# Exploring a nanobody interface with ribonuclease VapC

The target is ribonuclease VapC from Cytophagales, possibly a single domain of it.

Target sequence: MNQYLLDTNICIHYLKGDFDLKKKVRQIGRINCYISEITIAELLFGVENSAPARYQENLKRARKFELAFSAQTLPTVTGFSIYAREKARLRRLGRVIGEFDLLIGSTALRYGLTLVTRNTKDFENLAGIQLENWIDH

Starting nanobody, numbered sequentially along the chain: QVQLAESGGGLVQPGGSLRLSCSASGGFDSFAIIGWYRQAPGKQRELVASIVRILVEKTNYADSVKGRFTISRDNVEKRVYLEMNNLKPEDTAVYYCNARGNGNNYWGQGTQVTVSS

Backbone model:
């Protein structure tokens, strides 16, 4: 019943065919699975950071993923108000969260999506976040 | 507390049309995704159509209803509609309105749609 935002690490495992994630996404329906623009940026960084011998294959795979999820890719700008509020709140509490993780989590909050991540501890301090781990139970 | 209320369900022959309506107390402006779901007996509730509110509103449809169903929103009347055309027996289900975002996730009570000869 739920709708999801997939974090970058989940998307990487999905692309590799790991942990039955392609089957899971098929069962849930791609229409219920969103990604952030940040994930596309991180995938393309991984392509640029890959060994030269694998660059073209990795680029093709990243571009195919980008195309396949284009209708489900959410802009980061829509989460900026939540990002700013949460960043200020967490700073006052002495809590640290990575900037890309904060932007991704804020997008999940803006759209009422459950964030799918292997690293639930990275996000647990975001107020009102709903989290699922599709890899480690 | 926002209350969602669906209407417009009923019995229709195959090939027929219905228009579902959903109202929200206070309107839909505070939500980021507004959708229609359906649940047939013995099946899980599934997304049928949604409006995703970004710079412009973007609509999404399940493959099984593309070209037959249309979701739309009327800000003046504070309603969201599902226009259902060329209805088939497999469209028989309870249809639910859903509105989510900004810390909220609300569901209506559901309206029955039955497509039979």
């Amino acid at each position: 019943m739920n709708q999801y935002l997939l974090d970058t690490n989940i998307c990487i495992h999905y692309l590799k065919g790991d942990f039955d994630l392609k089957k899971k996404v098929r069962q849930i329906g791609r229409i219920n699975c969103y990604i952030s623009e940040i994930t596309i940026a991180e995938l393309l960084f991984g392509v640029e950071n890959s060994a030269p011998a694998r660059y073209q294959e990795n680029l093709k795979r990243a571009r195919k993923f980008e195309l396949a999820f284009s209708a489900q890719t959410l802009p980061t700008v829509t989460g900026f108000s939540i990002y700013a509020r949460e960043k200020a709140r967490l700073r006052r509490l002495g809590r640290v969260i990575g900037e890309f993780d904060l932007l991704i989590g804020s997008t999940a909050l803006r759209y009422g999506l459950t964030l799918v991540t292997r690293n639930t501890k990275d996000f647990e301090n975001l107020a009102g976040i709903q989290l699922e781990n599709w890899i480690d139970h | 507390q926002v209350q969602l209320a669906e209407s417009g369900g009923g019995l229709v022959q195959p090939g027929g049309s219905l228009r579902l309506s959903c109202s929200a107390s206070g309107g839909f402006d505070s939500f980021a995704i507004i959708g229609w779901y359906r649940q047939a007996p013995g099946k899980q509730r599934e997304l049928v159509a949604s409006i995703v509110r970004i710079l412009v509103e973007k609509t999404n449809y399940a493959d099984s209803v593309k070209g037959r169903f249309t979701i739309s929103r009327d800000n003046v009347e504070k309603r969201v509609y599902l226009e259902m055309n060329n209805l088939k027996p497999e469209d028989t289900a309870v249809y639910y309105c859903n509105a989510r975002g900004n810390g909220n996730n609300y569901w209506g009570q559901g309206t029955q749609v039955t497509v039979s000869s």

Every structure and outcome here is a computed prediction, and none comes from a binding experiment.

## 1. What does Lys58→Tyr + Asn102→Met do?

This variant ranks far lower than the starting design, which remains the incumbent. Lys58 in CDR2 originally hydrogen-bonds to the backbone of target Ala71, while Asn102 in CDR3 pairs its backbone with those of target Leu109 and Arg110. With both replaced, the nanobody has no reliable placement, and neither replacement can be blamed individually.

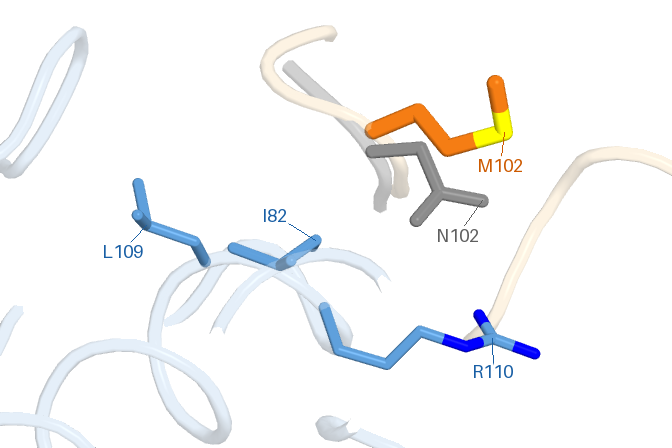
Asn102→Met laid onto the earlier pose, with the old side chain gray, the new one orange and target Ile82, Leu109 and Arg110 blue. The close-ups each come from a single predicted structure, whose polar contacts are dashed; the text goes by what most predictions agree on, which may be fewer bonds.

## 2. How does Asn105→Gln fare?

Predicted affinity rises, and this variant becomes the incumbent. Asn105 in CDR3 has no consistent partner, whereas glutamine, one carbon longer, just reaches target Asn2. New hydrogen bonds appear elsewhere: binder Asn102 and the Ser30 backbone both engage target Arg110, and binder Gly103 pairs backbones with target Leu109. The benefit may therefore come from how the loops settle.

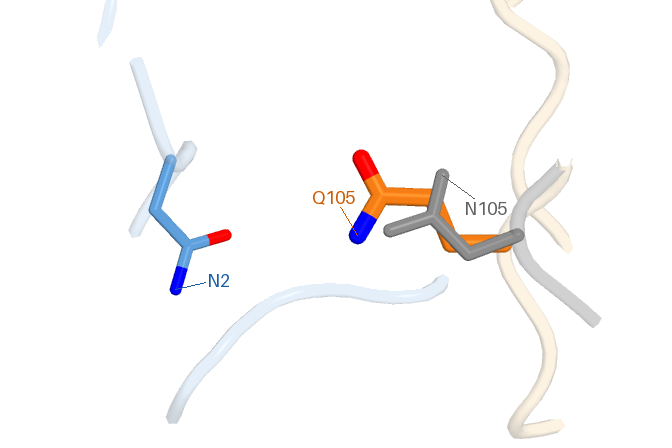
Asn105→Gln beside target Asn2.

## 3. What happens with Gly101→Asp?

The variant is predicted to bind worse, so glycine stays. Gly101 in CDR3 lies lightly against target Leu109, Arg110, Tyr111 and Gly112. Aspartate loses the touch with Tyr111 and forms no salt bridge with Arg110, despite their opposite charges. This spot probably suits glycine's small size or backbone flexibility.

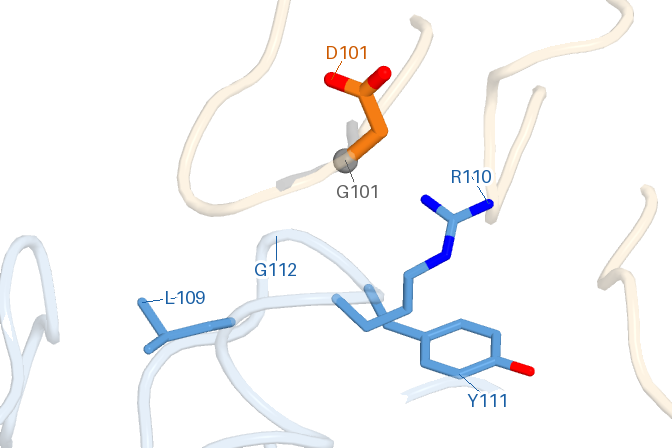
Gly101→Asp with target Leu109, Arg110, Tyr111 and Gly112.

## 4. What is the effect of Asn102→Leu?

Predicted affinity falls sharply, and the incumbent stands. Binder Asn102 pairs with the backbone of target Leu109 and Arg110 and makes a further hydrogen bond to Arg110. Leucine is similar in size, but its side chain cannot hydrogen-bond, and the modelled complex becomes uncertain. A need for the polar amide would also fit the earlier variant containing Met102.

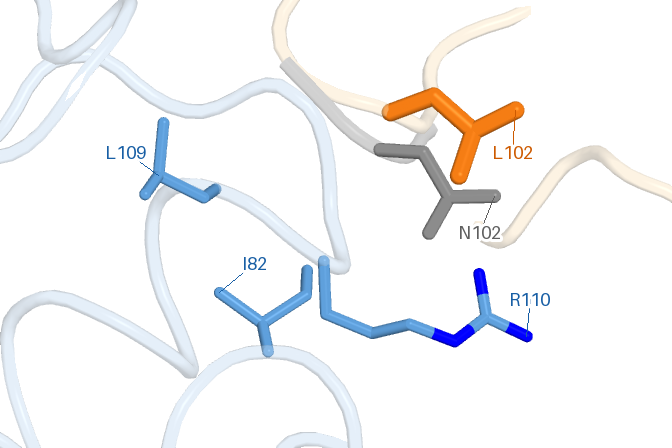
Asn102→Leu near target Ile82, Leu109 and Arg110.

## 5. How does Arg100→Lys compare?

The replacement is predicted to be tolerated, with no clear gain, so arginine is kept. Arg100 in CDR3 rests against target Gln3 and hydrogen-bonds to the backbone of target Gly112. Lysine contacts both but moves its hydrogen bond to Gln3, while binder Ser30 loses its bond to target Arg110. Another long, positive side chain apparently serves about as well.

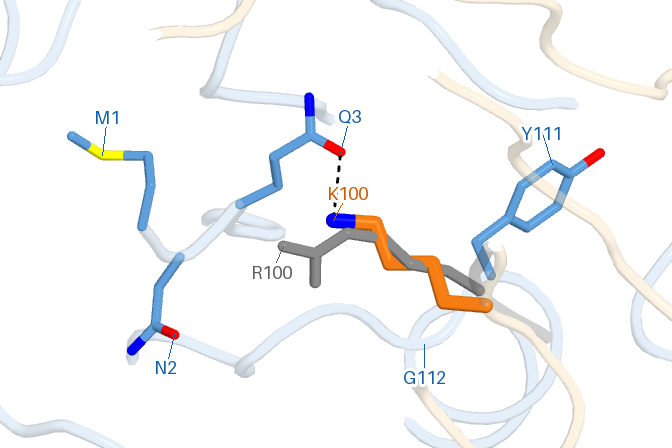
Arg100→Lys among target Met1, Asn2, Gln3, Tyr111 and Gly112.

## 6. What comes of Gly103→Ala + Asn104→Lys?

This CDR3 pair is computed to be favorable, and both replacements enter the incumbent. Ala103 keeps glycine's backbone hydrogen bond with target Leu109 and adds contact with target Gly128. Lys104, like the asparagine before it, only grazes target Gly112. The new methyl group offers a plausible explanation, but alanine is not tested alone, so the gain belongs to the pair.

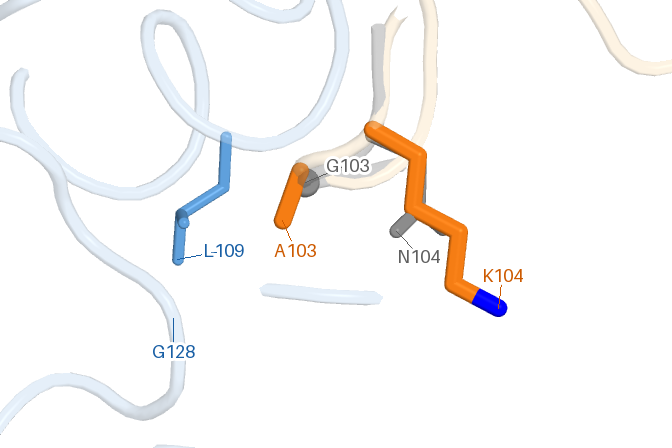
Gly103→Ala + Asn104→Lys with target Leu109 and Gly128.

## 7. Where does Lys104→His rank?

It ranks about level with the incumbent, which retains Lys104. Both side chains make only glancing contact with target Gly112. Exchanging a flexible, positive chain for a mostly neutral ring changes little, suggesting that charge matters little here.

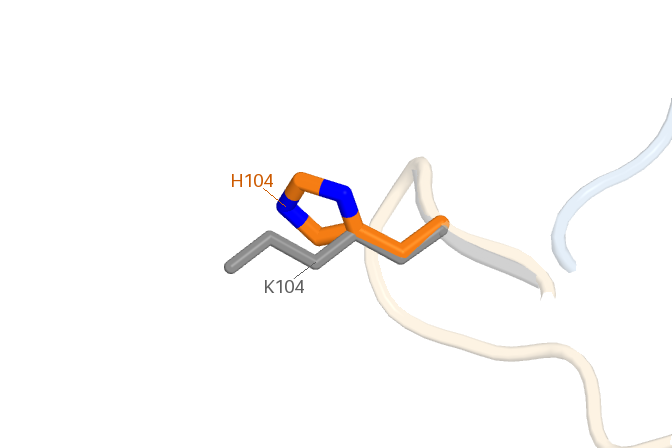
Lys104→His, with no target residue close enough to be drawn.

## 8. What does Gly101→Tyr change?

The replacement is predicted to be severely damaging and is dropped. Glycine sits lightly along the target stretch from Leu109 to Gly112, but with tyrosine no dependable binding arrangement emerges. Taken with the milder setback from aspartate, this suggests a tight space where larger side chains cost more.

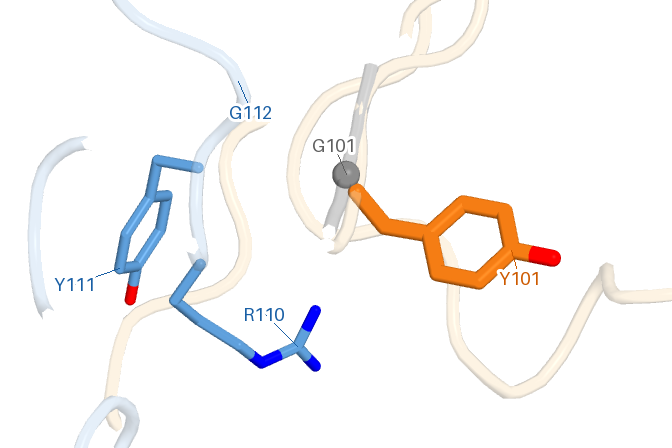
Gly101→Tyr beside target Arg110, Tyr111 and Gly112.

## 9. How does the design respond to Lys104→Thr?

Predicted affinity is essentially unchanged, and Lys104 stays. The short, branched threonine skims target Gly112 just as lysine does. With lysine, histidine and threonine all comparable, this position appears to ask little of its side chain.

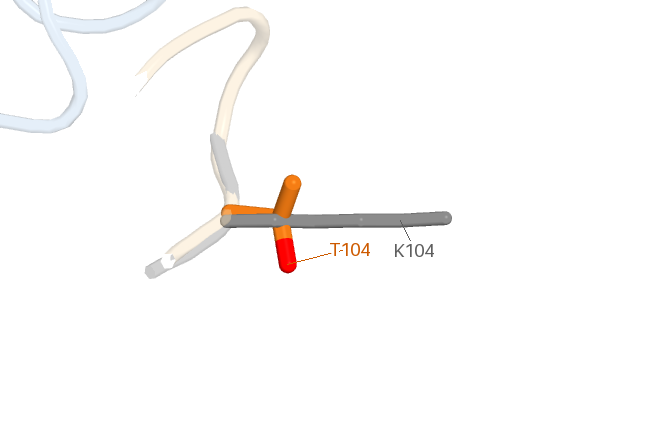
Lys104→Thr, with no target residue within drawing distance.

## 10. What follows from Arg100→Pro?

The variant ranks far lower and is set aside. Arginine's contact with target Gln3 and hydrogen bond to the Gly112 backbone give way to a complex that cannot be modelled with confidence. Proline lacks arginine's reach and charge and also constrains the backbone, any of which could contribute.

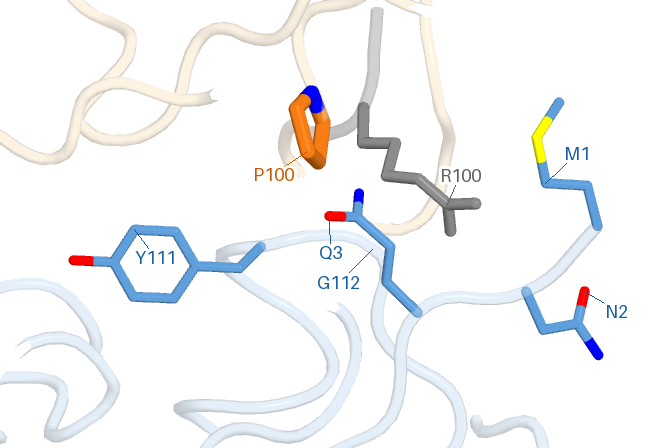
Arg100→Pro with target Met1, Asn2, Gln3, Tyr111 and Gly112.

## 11. How does Ala32→Ser turn out?

It is computed to be strongly unfavorable, so alanine remains. Ala32 in CDR1 nestles against target Arg110 and Tyr111. Serine keeps those contacts and adds hydrogen bonds to Arg110, including to its backbone, but binder Ser30 and Asn102 each lose a hydrogen bond to that same arginine. The hydroxyl may compete with an existing network, in which case its new bonds cost more than they bring.

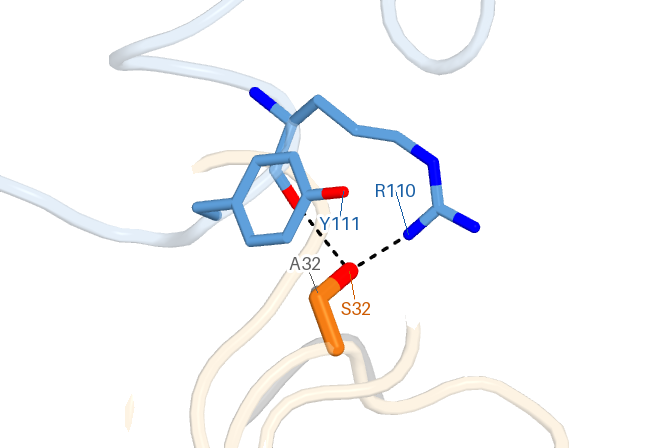
Ala32→Ser next to target Arg110 and Tyr111.

## 12. What difference does Ser30→Pro make?

Predicted binding stays about the same, and the incumbent keeps Ser30. This CDR1 position hydrogen-bonds to target Arg110 through its backbone, and proline preserves that bond, presumably through the carbonyl oxygen. Binder Ile54 also gains contact with target Tyr111, without an evident overall benefit.

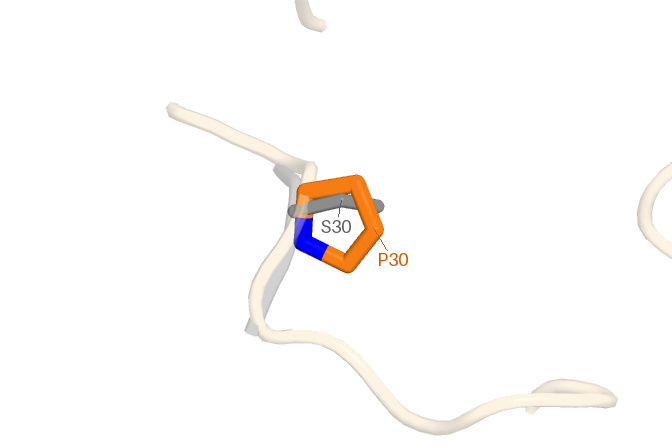
Ser30→Pro, with no target residue near enough to appear.

## 13. What results from Ile33→Leu + Arg100→Glu?

Predicted affinity drops steeply, and neither replacement is kept. In the incumbent, Ile33 of CDR1 lies against target Tyr34 and Tyr111, while binder Arg100 engages target Gln3 and Gly112. The variant has no trustworthy fit to the target. Reversing the charge at position 100 is a plausible cause, but leucine's different branching could also disturb the packing against the tyrosines.

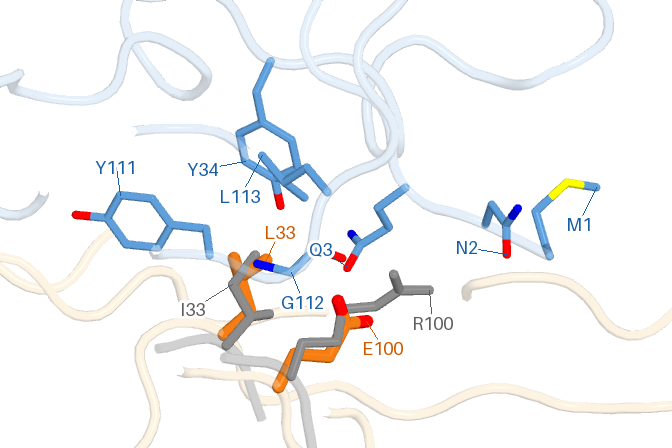
Ile33→Leu + Arg100→Glu amid target residues including Gln3, Tyr34, Tyr111 and Gly112.

## 14. How does Arg100→Ser perform?

This variant is predicted to bind much worse, leaving the incumbent in place. Serine can hydrogen-bond, but it is probably too short to reproduce arginine's contacts with target Gln3 and Gly112, and the nanobody's position becomes uncertain. Since serine imposes none of proline's rigidity, lost reach or charge is the likelier common explanation.

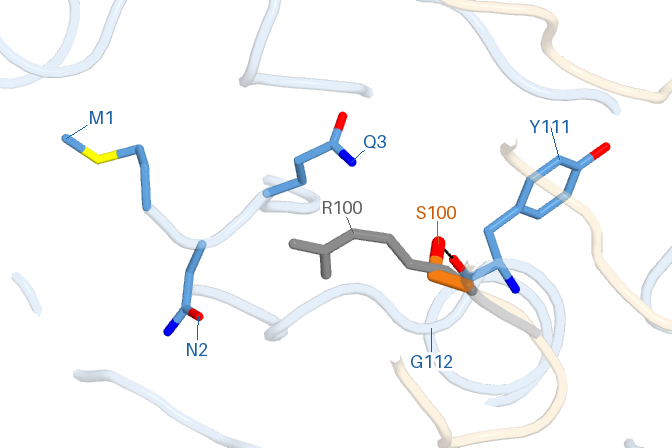
Arg100→Ser near target Met1, Asn2, Gln3, Tyr111 and Gly112.

## 15. What happens with Arg53→Met?

The replacement is predicted to be advantageous and joins the incumbent. Arg53 in CDR2 makes a backbone hydrogen bond to target Tyr111, but it also puts a positive charge near target Arg110. Neutral methionine has no persistent target contact, so relief of repulsion is a reasonable inference.

The surrounding interface shifts too. Binder Tyr37 gains a hydrogen bond to the backbone of target Met1, binder Leu47 meets target Asn32, and binder Ile54 trades target Pro75 for Thr78. Meanwhile, target Arg110 loses its bond with binder Ser30 and its packing with binder Ala32.

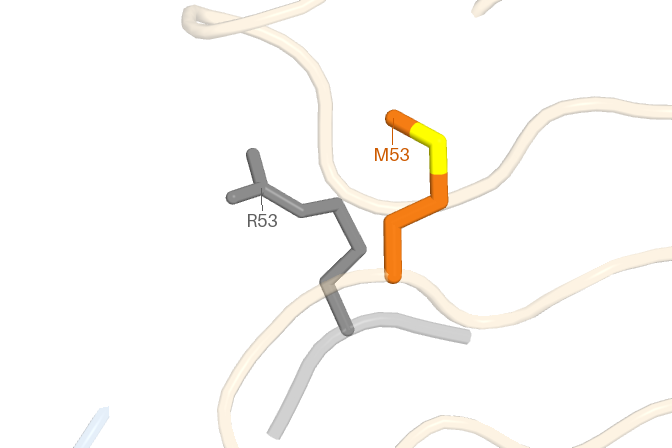
Arg53→Met, with no target residue close enough to be shown.

## 16. What does Leu55→Ile + Arg100→Trp do?

The pair is computed to be highly unfavorable and is not adopted. Leu55 in CDR2 leans on target Pro75 and Thr78, while binder Arg100 now hydrogen-bonds to target Asn2 as well as the Gly112 backbone. After the replacements, no convincing pose is found. A bulky, neutral tryptophan may be a poor substitute for arginine, though the effect of Ile55 cannot be separated out.

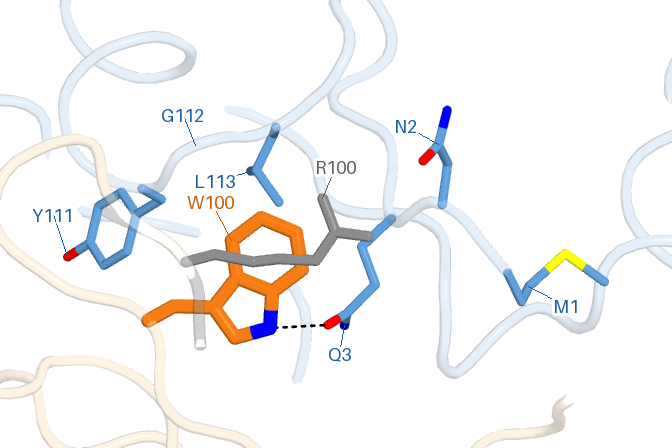
Arg100→Trp with target Met1, Asn2, Gln3, Tyr111, Gly112 and Leu113.

## The resulting design

The best design overall is variant 15, carrying Arg53→Met + Gly103→Ala + Asn104→Lys + Asn105→Gln. It ranks far higher than the start, and its interface is predicted with confidence.

Final sequence: QVQLAESGGGLVQPGGSLRLSCSASGGFDSFAIIGWYRQAPGKQRELVASIVMILVEKTNYADSVKGRFTISRDNVEKRVYLEMNNLKPEDTAVYYCNARGNAKQYWGQGTQVTVSS

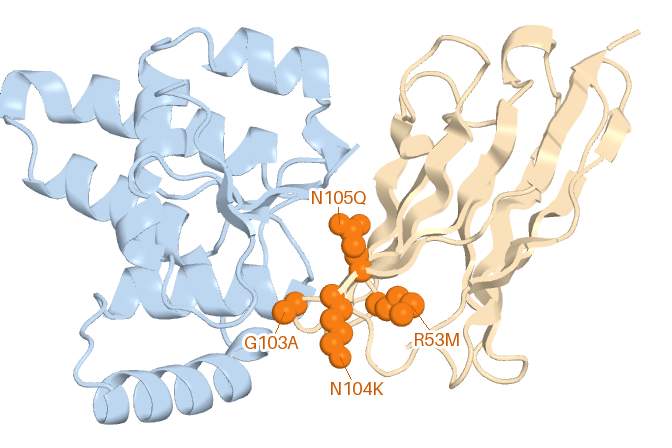
The whole final complex, with the target pale blue, the binder pale orange and side chains that differ from the start as orange spheres.

## What this target wants from a binder

The predictions favor a CDR3 that lies closely along target residues Leu109 to Gly112. Binder position 100 calls for a long, positive side chain, arginine or lysine, that reaches target Gln3 and Gly112. Glycine is preferred at 101 and asparagine at 102, with the backbones of 102 and 103 bonding to the target helix at Leu109 and Arg110. Gln105 is favored, as is Ala103 together with Lys104, although position 104 accepts other polar residues.

Around this loop, the modelled interface relies on nonpolar packing. Binder Ala32, Ile33, Val52 and Ile54 gather around target Tyr111, and binder Leu55 covers target Pro75 and Thr78. The framework contributes through Tyr37 at the target's N-terminus and Leu47 and Asn60 at target Ile31. Of these binder positions, only 32 is tested alone, so the preferences of the others are inferred from their contacts.

The predictions argue against short side chains at binder position 100, added bulk at 101, a hydrophobic replacement at 102 and a hydroxyl at 32. At 53, near target Arg110, they favor neutral methionine over a second arginine.